Client: Which surface of the target does this nanobody cover?

Consultant: It covers a patch of helices, strands and loops on 1-acyl-sn-glycerol-3-phosphate acyltransferase from an Actinomycetes bacterium, where hydrophobic side chains lie beside exposed backbone and several arginines. Every structure and binding outcome here is computed rather than measured.

Client: Here is the target: MIPLYEVLERTRFRALLTRLYRVQVEGAENIPDTGPAVLVANHESLIDPWILALATRRHIRYMAKSEFFANPVLRLVMNLFGTFPVERGGGGAAALGRGGELLAAGEILGVFPQGTCLPFRDRPWHRGAARLALATGAPLLPVCIVGTERALRPHRPKLGRPRIRILVSRPIEVARTRPTVAAARALTRRLEEAIAELRRPYGPPAHAWID

And here is the starting nanobody: QVQLVESGGGLVQAGGSLRLSCAASGRTSSIYWMGWYRQAPGKQRELVAAIYDDGRTNYGDFVKGRFTISRGNAKNTVYLQMNSLSVEDTAVYYCAAISEDDTGLYLDPLDEYAYWGQGTQVTVSS

In silico complex, binder last:
Amino acid sequence: MIPLYEVLERTRFRALLTRLYRVQVEGAENIPDTGPAVLVANHESLIDPWILALATRRHIRYMAKSEFFANPVLRLVMNLFGTFPVERGGGGAAALGRGGELLAAGEILGVFPQGTCLPFRDRPWHRGAARLALATGAPLLPVCIVGTERALRPHRPKLGRPRIRILVSRPIEVARTRPTVAAARALTRRLEEAIAELRRPYGPPAHAWID
Amino acid sequence: QVQLVESGGGLVQAGGSLRLSCAASGRTSSIYWMGWYRQAPGKQRELVAAIYDDGRTNYGDFVKGRFTISRGNAKNTVYLQMNSLSVEDTAVYYCAAISEDDTGLYLDPLDEYAYWGQGTQVTVSS
């Protein structure tokens, strides 16, 4: 059965979001037409998963904690966003295992290695995307999202609809290998640097002044 | 499964010094980042200092060389040496840690992936 969200959300919601935020996508051709990929993006707003999905016609899968699926209403909402539950356990092993299965099936996984869009902006990026790419050999695609911090800031005056840009970098090809701590650290820094370089012409996120 | 316990907070006069410590217990071998945040009443939590598994450190802009973070090796303990304290440094100081178990693969925009301690009060009197 095709999930209802694929018919309703991507067809109509896609066009709505693109028009509402005058979305510009650069580098969409870097996302492969088939096969696995890990799209790694900065996270500045609750809408970032929907915005990232505008970069490609392929369905992007997101992992969510299984507790969000305990409530039937939350389950429906999470399913509409293309998320799926992952049970907690074995430290990070459950998420890495499930992500590996998705990539082996040739799917695209979306990851926000900051973990949260809350204003803890000086925290290090989590290393799961890098570890998953090393373990599977799937390419990493750095994606910079610009402008979404202005879309859902309820504490600021409405100044109109921000222009949103999605900048997709060339793939980082990853040779399949054992994910050592040093390799995951180095690859995560490459991702951070790649996104920072994409962002450089547009400056830091607007909420950086909240500190 | 990491638990963090802060200690060393208290009352100190302006210009004085305090040394905070944070001890991690549980599955600590996978911790690759530990840091200190602070939160004054009515303000947002802000980074004070952090240290990575490779020894790199990072400091909040307001620190201006007054604070130093260091790591105790085998005990997974970090220390924050705070010198030249002023009234503006009055806050609850929280220890935080990130481990390899926090993969960042989950879409959870409102939840913290880091481990947090209970906080320790630092009060600077004029």

How do they fit together?

Consultant: Numbering runs sequentially along each chain, without an antibody scheme. The binder's CDR3 lays Leu105, Tyr106 and Leu107 around target Met63. Its CDR1 meets the target loop from Pro124 to Arg127, and its CDR2 aspartates face target Arg127 and Arg185. We compare each step with the parent, meaning the best design so far.

Client: Step 1 makes two CDR3 substitutions, Y106Q and D111E. What happens?

Consultant: Predicted affinity stays about the same, so the parent stands. Gln106 keeps most of the tyrosine's packing, giving up target Lys65 but hydrogen bonding to the backbone of target Val86. Glu111 preserves the salt bridge to Lys65, as suits an exchange of one acid for another.

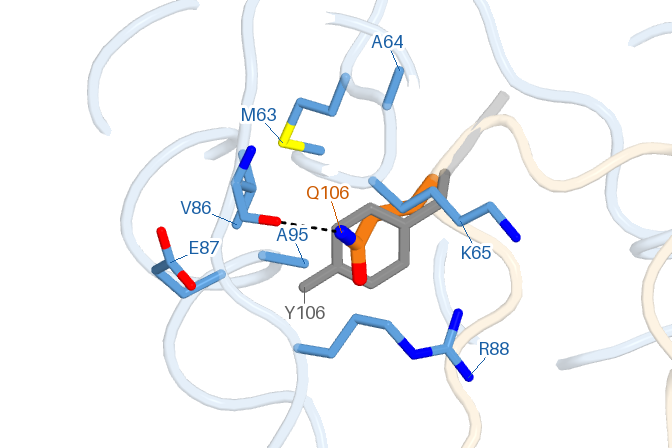
Y106Q near target Met63, Lys65 and Val86, with the old side chain gray, the new one orange and the target's residues blue. The close-ups each come from a single predicted structure, whose polar contacts are dashed; the text follows the consensus of the predictions, so the two can differ.

Client: What about Y106L alone in step 2?

Consultant: There is no real change in predicted affinity, and it is not kept. Leucine covers the same target residues as tyrosine, including Met63, Val86 and Ala95, and also reaches Arg88. An aromatic ring appears unnecessary here.

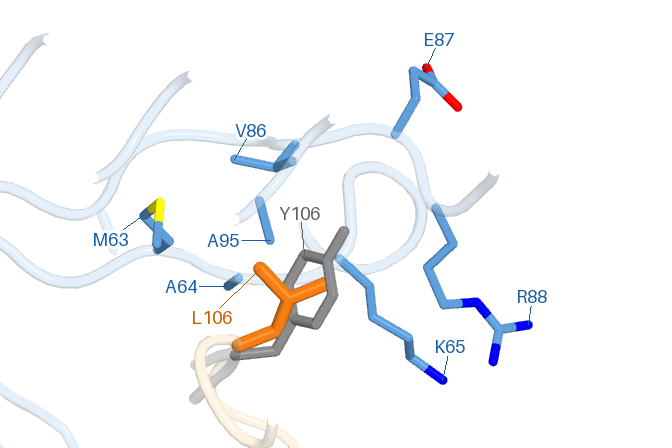
Y106L beside target Met63, Val86, Arg88 and Ala95.

Client: Step 3 combines T103D and P109L, both in CDR3.

Consultant: Predicted affinity decreases sharply, and both are dropped. Asp103 gains a salt bridge to target Arg131 but loses threonine's packing against Gly92 and Leu96. Leu109 only grazes target Leu46 and lacks proline's backbone hydrogen bond to Thr116. This step cannot divide the blame between them.

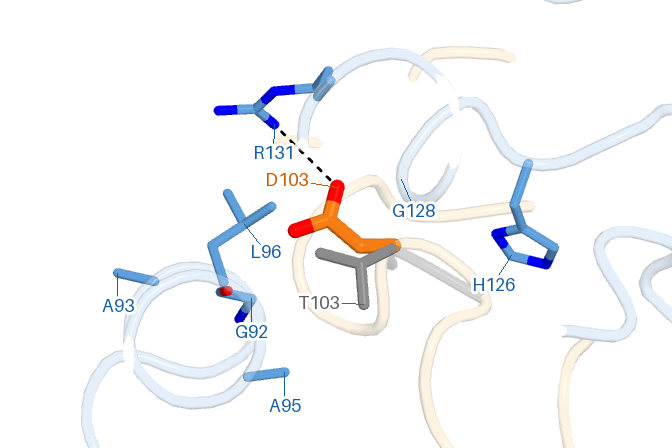
T103D among target Gly92, Leu96, Gly128 and Arg131.

Client: And Y106F in step 4?

Consultant: Predicted affinity holds level, leaving the parent in place. Phenylalanine retains the tyrosine's contacts and adds target Arg88, which suggests that the hydroxyl contributes little.

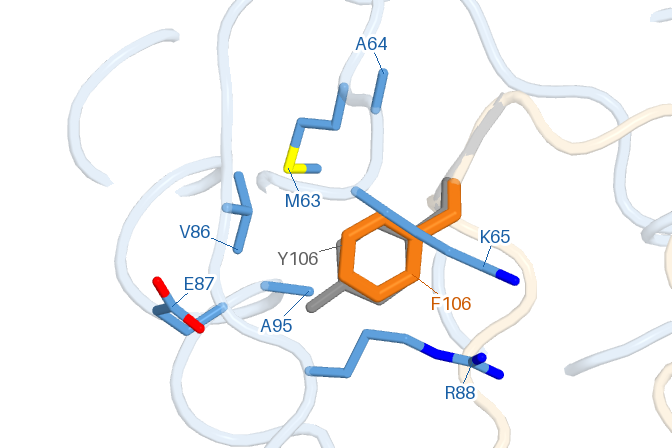
Y106F with target Met63, Lys65, Val86 and Arg88.

Client: How does P109L fare by itself in step 5?

Consultant: It decreases predicted affinity and is discarded. Leucine still rests against target Leu46, but the backbone hydrogen bond to Thr116 goes, and neighboring binder Asp108 loses target Lys65 and Phe68. Proline's rigid ring may hold this part of the loop in a shape that fits.

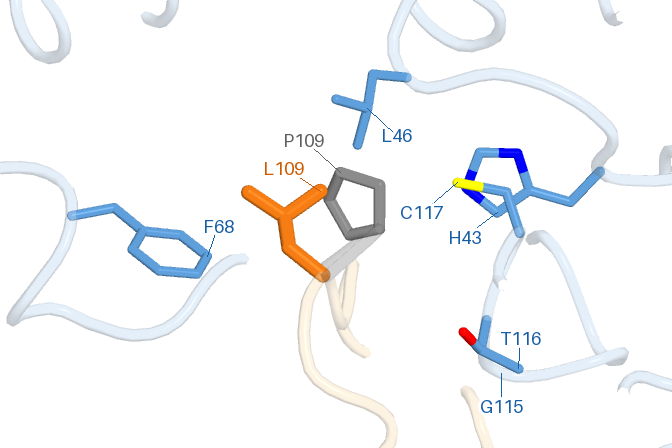
P109L near target Leu46, Phe68 and Thr116.

Client: Step 6 puts L107E and P109N into CDR3. What follows?

Consultant: A large decrease in predicted affinity, so neither stays. The variant cannot be placed reliably, leaving its contacts unknown. In the parent, Leu107 sits against target Pro49, Tyr62 and Phe112 and pairs its backbone with Met63. A carboxylate probably suits that hydrophobic site poorly, though losing the proline could also matter.

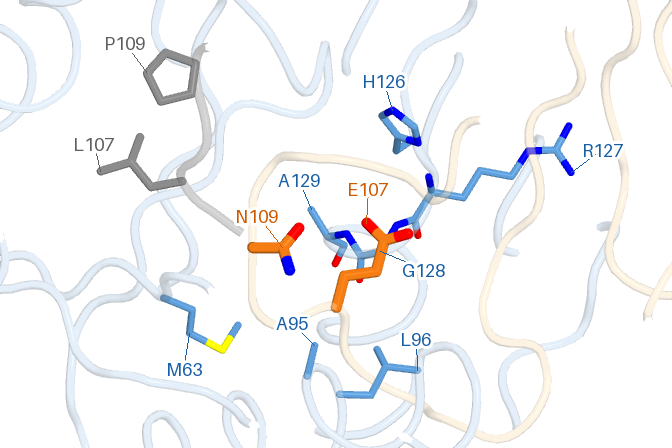
The L107E and P109N variant laid onto the parent's pose, with target Met63, Leu96, His126 and Gly128.

Client: Step 7 pairs D54W in CDR2 with T103H in CDR3.

Consultant: Predicted affinity decreases steeply, and the pair is rejected. No dependable bound arrangement emerges. Tryptophan removes the charge that paired with target Arg185, while histidine puts a ring where threonine fitted against Gly92 and Leu96. Either could be responsible.

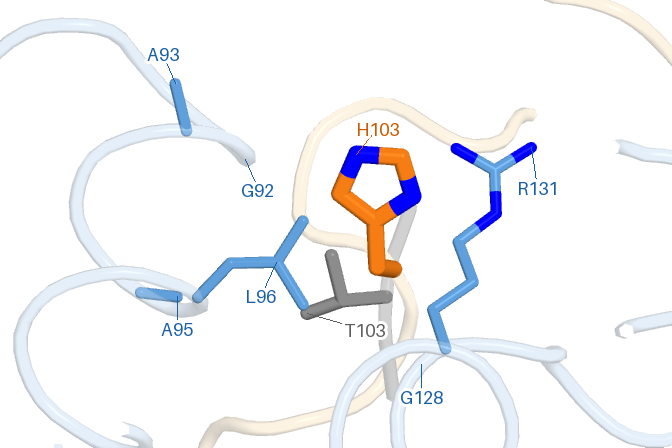
T103H beside target Gly92, Leu96 and Gly128.

Client: What do Y32N in CDR1 and T103Y do in step 8?

Consultant: Together they decrease predicted affinity, so the parent remains. Asn32 loses the tyrosine's hydrogen bond to the backbone of target Trp125 and scarcely reaches Arg127. Tyr103 keeps threonine's contacts and adds packing on target Arg131, but binder Glu100 loses its salt bridge to that arginine. The cost may come from either site.

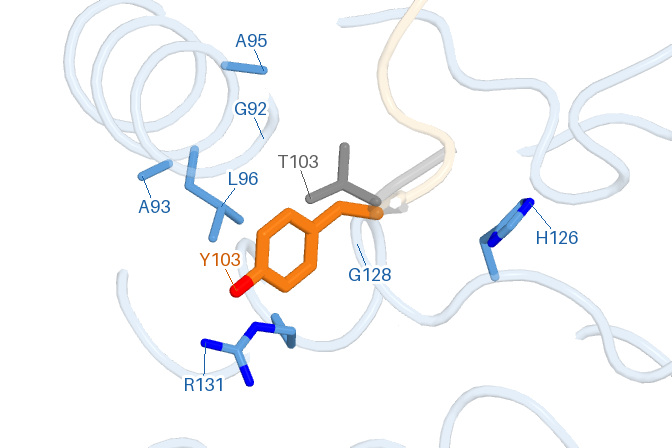
T103Y with target Gly92, Leu96, Gly128 and Arg131.

Client: Step 9 tries Y52F in CDR2 with Y106L.

Consultant: Predicted affinity is essentially unchanged, and neither is adopted. Phe52 gives up the tyrosine's packing on target Pro124 and just brushes Arg127, while Leu106 again covers the patch around Met63 and Val86. Binder Asp102 gains a salt bridge to target Arg88, with no evident net benefit.

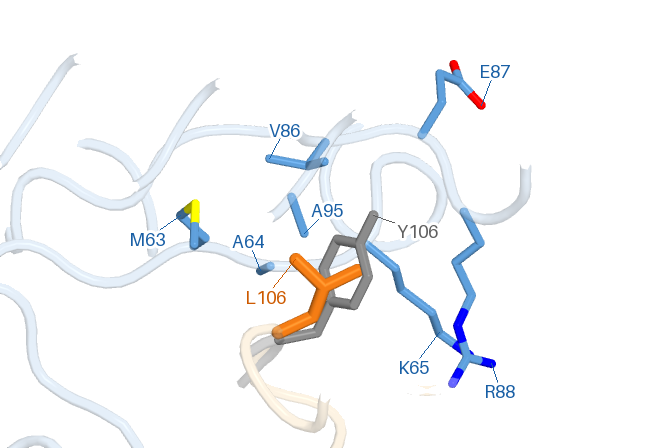
Y106L near target Met63, Lys65, Val86 and Arg88.

Client: Step 10 is Y32M. How does it compare?

Consultant: Predicted affinity increases, and this design becomes the parent. Methionine gives up the hydrogen bond to target Trp125, keeps the packing on Arg127 and adds Pro124. A flexible, nonpolar chain may fit better between the proline ring and the arginine's aliphatic stem.

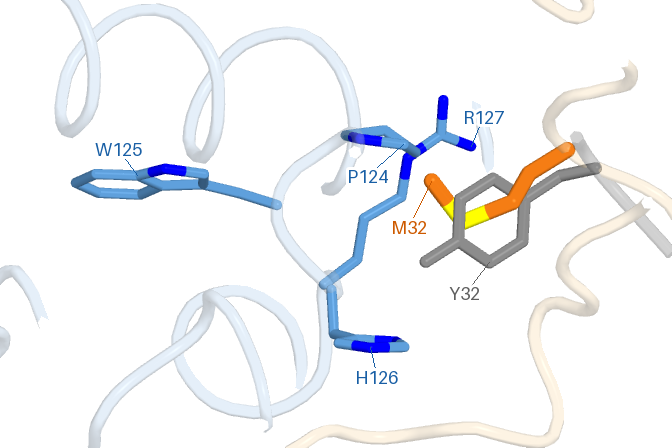
Y32M against target Pro124, Trp125, His126 and Arg127.

Client: Step 11 adds D111I and Y113R in CDR3.

Consultant: Predicted affinity hardly moves, so they are left behind. Ile111 keeps the hydrogen bond to target Thr116, which uses the binder's backbone and needs no acid, and it picks up Phe68. Arg113 stays against target Gly115 but loses the tyrosine's contact with His126. The effects may be small or may cancel.

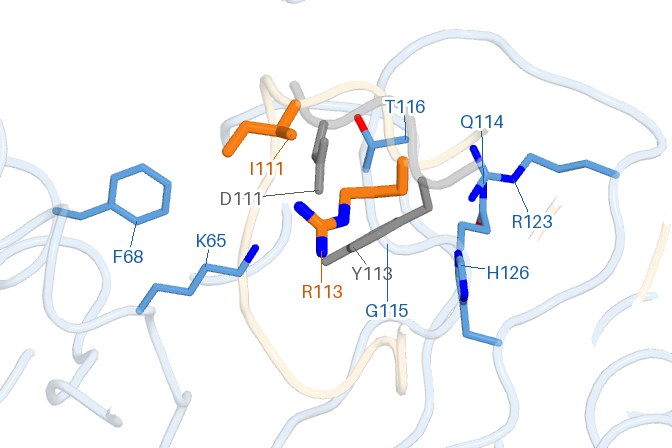
Y113R and D111I near target Phe68, Gly115, Thr116 and His126.

Client: What about W33I, in CDR1, for step 12?

Consultant: The decrease in predicted affinity is large, and tryptophan stays. In the parent it lies against target Pro124, whereas the variant has no trustworthy placement. Broad aromatic faces pack well on proline rings, and the smaller, branched isoleucine probably cannot supply that support.

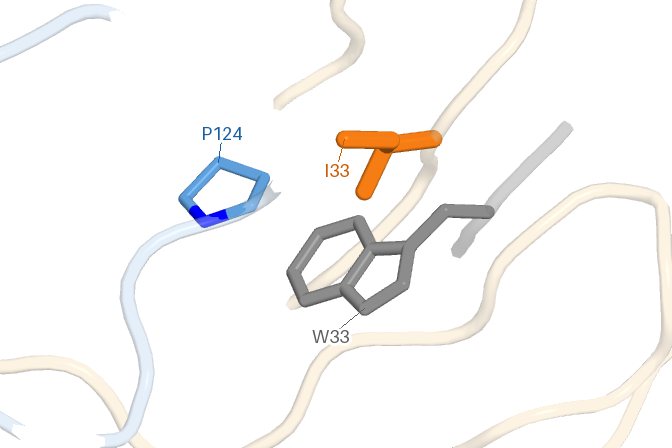
W33I beside target Pro124.

Client: Step 13 combines Y106L and Y113K.

Consultant: This pair increases predicted affinity, and both join Met32 in the new parent. Leu106 adds target Ala64 and Lys65 to the contacts that tyrosine makes in the outgoing parent. Lys113 loses target His126 but hydrogen bonds to the backbone of Gly115. Elsewhere, binder Tyr37 bonds to the backbone of target Arg121, and binder Ala114 meets target Phe120. Y106L alone is neutral in the starting design, which hints at a role for lysine, but the parent differs and Y113K is not isolated.

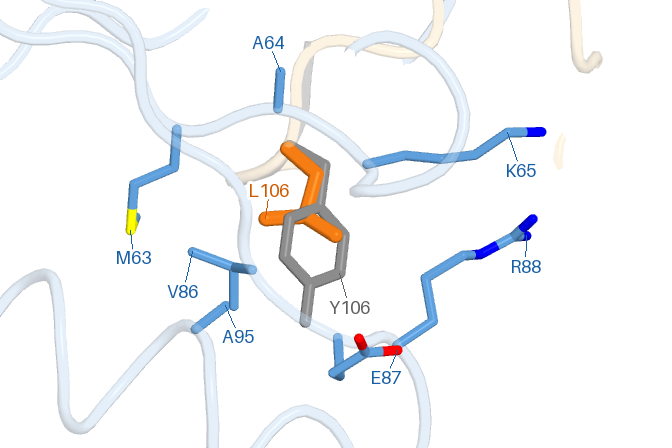
Y106L among target Met63, Ala64, Lys65 and Val86.

Client: What does T103D do on its own in step 14?

Consultant: Predicted affinity decreases greatly, so threonine is retained. The backbone hydrogen bond to target Gly128 survives, but packing on Gly92 and Leu96 disappears, as in step 3. Binder Asp54 also loses its salt bridge to target Arg185. Despite the arginines nearby, this spot seems to favor threonine's nonpolar contact over a charge.

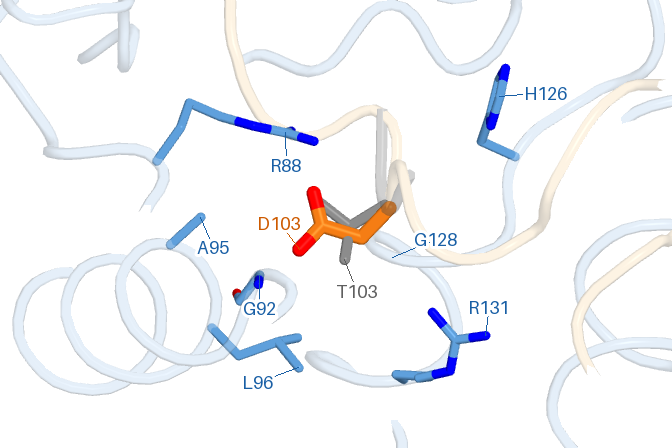
T103D near target Gly92, Leu96, Gly128 and Arg131.

Client: Step 15 makes D53G in CDR2 and L110T in CDR3.

Consultant: They bring a steep decrease in predicted affinity and are set aside. The modelled pose is too uncertain to read. In the parent, Asp53 bridges target Arg127 and Arg185, and Leu110 lies against target Leu46 and Pro154. Removing the charge or shrinking the hydrophobic side chain could each hurt.

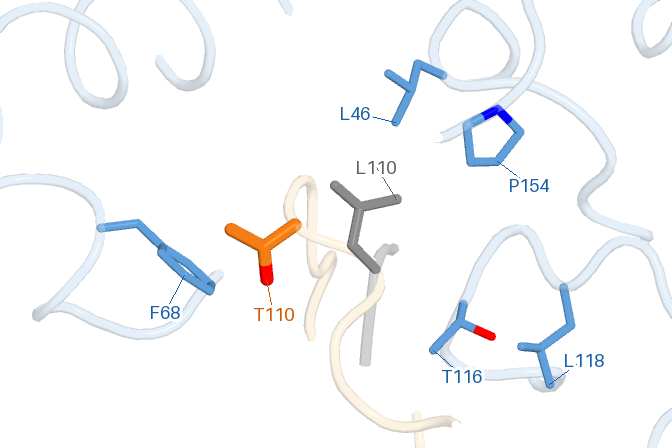
L110T with target Leu46, Thr116 and Pro154.

Client: And L106Y with L110G in step 16?

Consultant: Predicted affinity decreases heavily, and the parent stands. Tyr106 keeps leucine's contacts and adds a hydrogen bond to the backbone of target Glu87. Gly110 loses target Leu46 and Pro154 and may loosen the loop. Since tyrosine and leucine perform alike at binder position 106 in step 2, glycine is the likelier cause, though it is not tested alone.

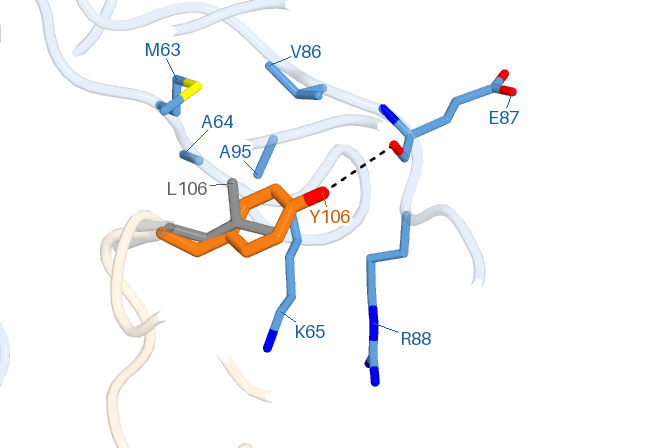
L106Y beside target Met63, Val86, Glu87 and Arg88.

Client: Step 17 brings I98V and D108A, both in CDR3.

Consultant: Predicted affinity decreases, and neither carries forward. Val98 keeps target Pro124 and trades Arg123 for Leu118. Ala108 makes a backbone hydrogen bond to target Thr116 but forfeits the Lys65 salt bridge and Phe68 packing. Binder Met32, Tyr37 and Leu47 also lose contacts, so the cost may be spread across the interface.

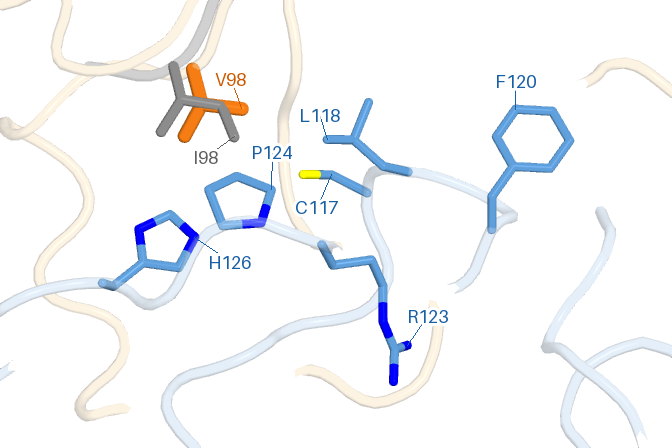
I98V near target Leu118, Arg123 and Pro124.

Client: What happens with L106E in step 18?

Consultant: Predicted affinity remains about the same, and leucine stays. Glutamate keeps target Met63 and Ala64 but loses Lys65, Val86 and Ala95. The contacts do not explain why that costs so little, though it fits this position's tolerance of other side chains.

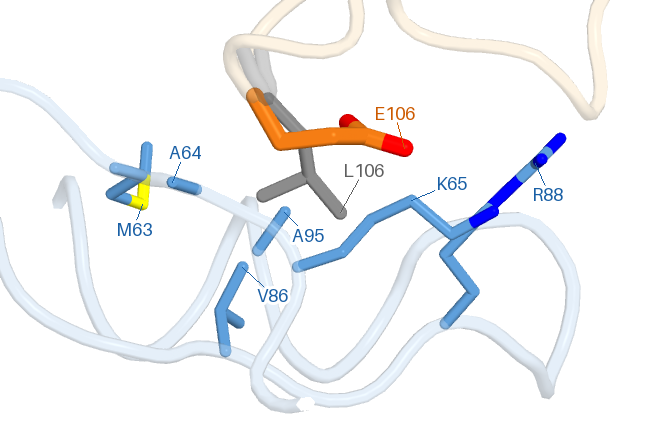
L106E with target Met63, Ala64, Lys65 and Val86.

Client: Which design comes out best overall?

Consultant: The one carrying Y32M, Y106L and Y113K. Its predicted affinity shows a large increase over the start, and its interface is modelled with confidence. Its sequence is: QVQLVESGGGLVQAGGSLRLSCAASGRTSSIMWMGWYRQAPGKQRELVAAIYDDGRTNYGDFVKGRFTISRGNAKNTVYLQMNSLSVEDTAVYYCAAISEDDTGLLLDPLDEKAYWGQGTQVTVSS

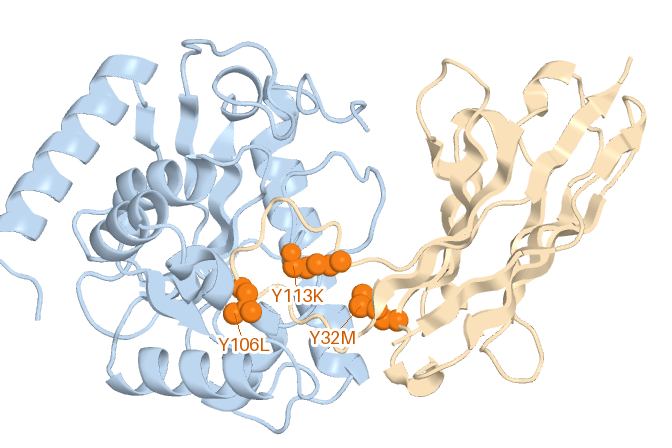
The whole final complex, with the target pale blue, the binder pale orange and the side chains changed by Y32M, Y106L and Y113K as orange spheres.

Client: So what does this target want from a binder?

Consultant: The predictions favor a CDR3 that combines hydrophobic packing with backbone hydrogen bonds. That means compact, uncharged Thr103 against target Gly92 and Leu96, and Pro109 beside target Leu46 and Thr116. Leucines at binder positions 105, 107 and 110 cover hydrophobic patches, although the case for 105 rests on contacts alone and that for the others on paired substitutions.

Around target Pro124, they favor a large aromatic at binder position 33 and methionine at 32. Lys113 beside target Gly115 is favored in company with Leu106, though position 106 accepts aromatic, aliphatic, polar and acidic side chains. Binder aspartates 53, 54 and 108 complement target Arg127, Arg185 and Lys65, and each paired substitution that removes one decreases predicted affinity.

In the binder, the predictions argue against aspartate at 103, replacing Pro109, shrinking Trp33, and probably making 107 or 110 small or polar. An added salt bridge or hydrogen bond is no assurance of higher predicted affinity, especially when nonpolar packing is lost along the way.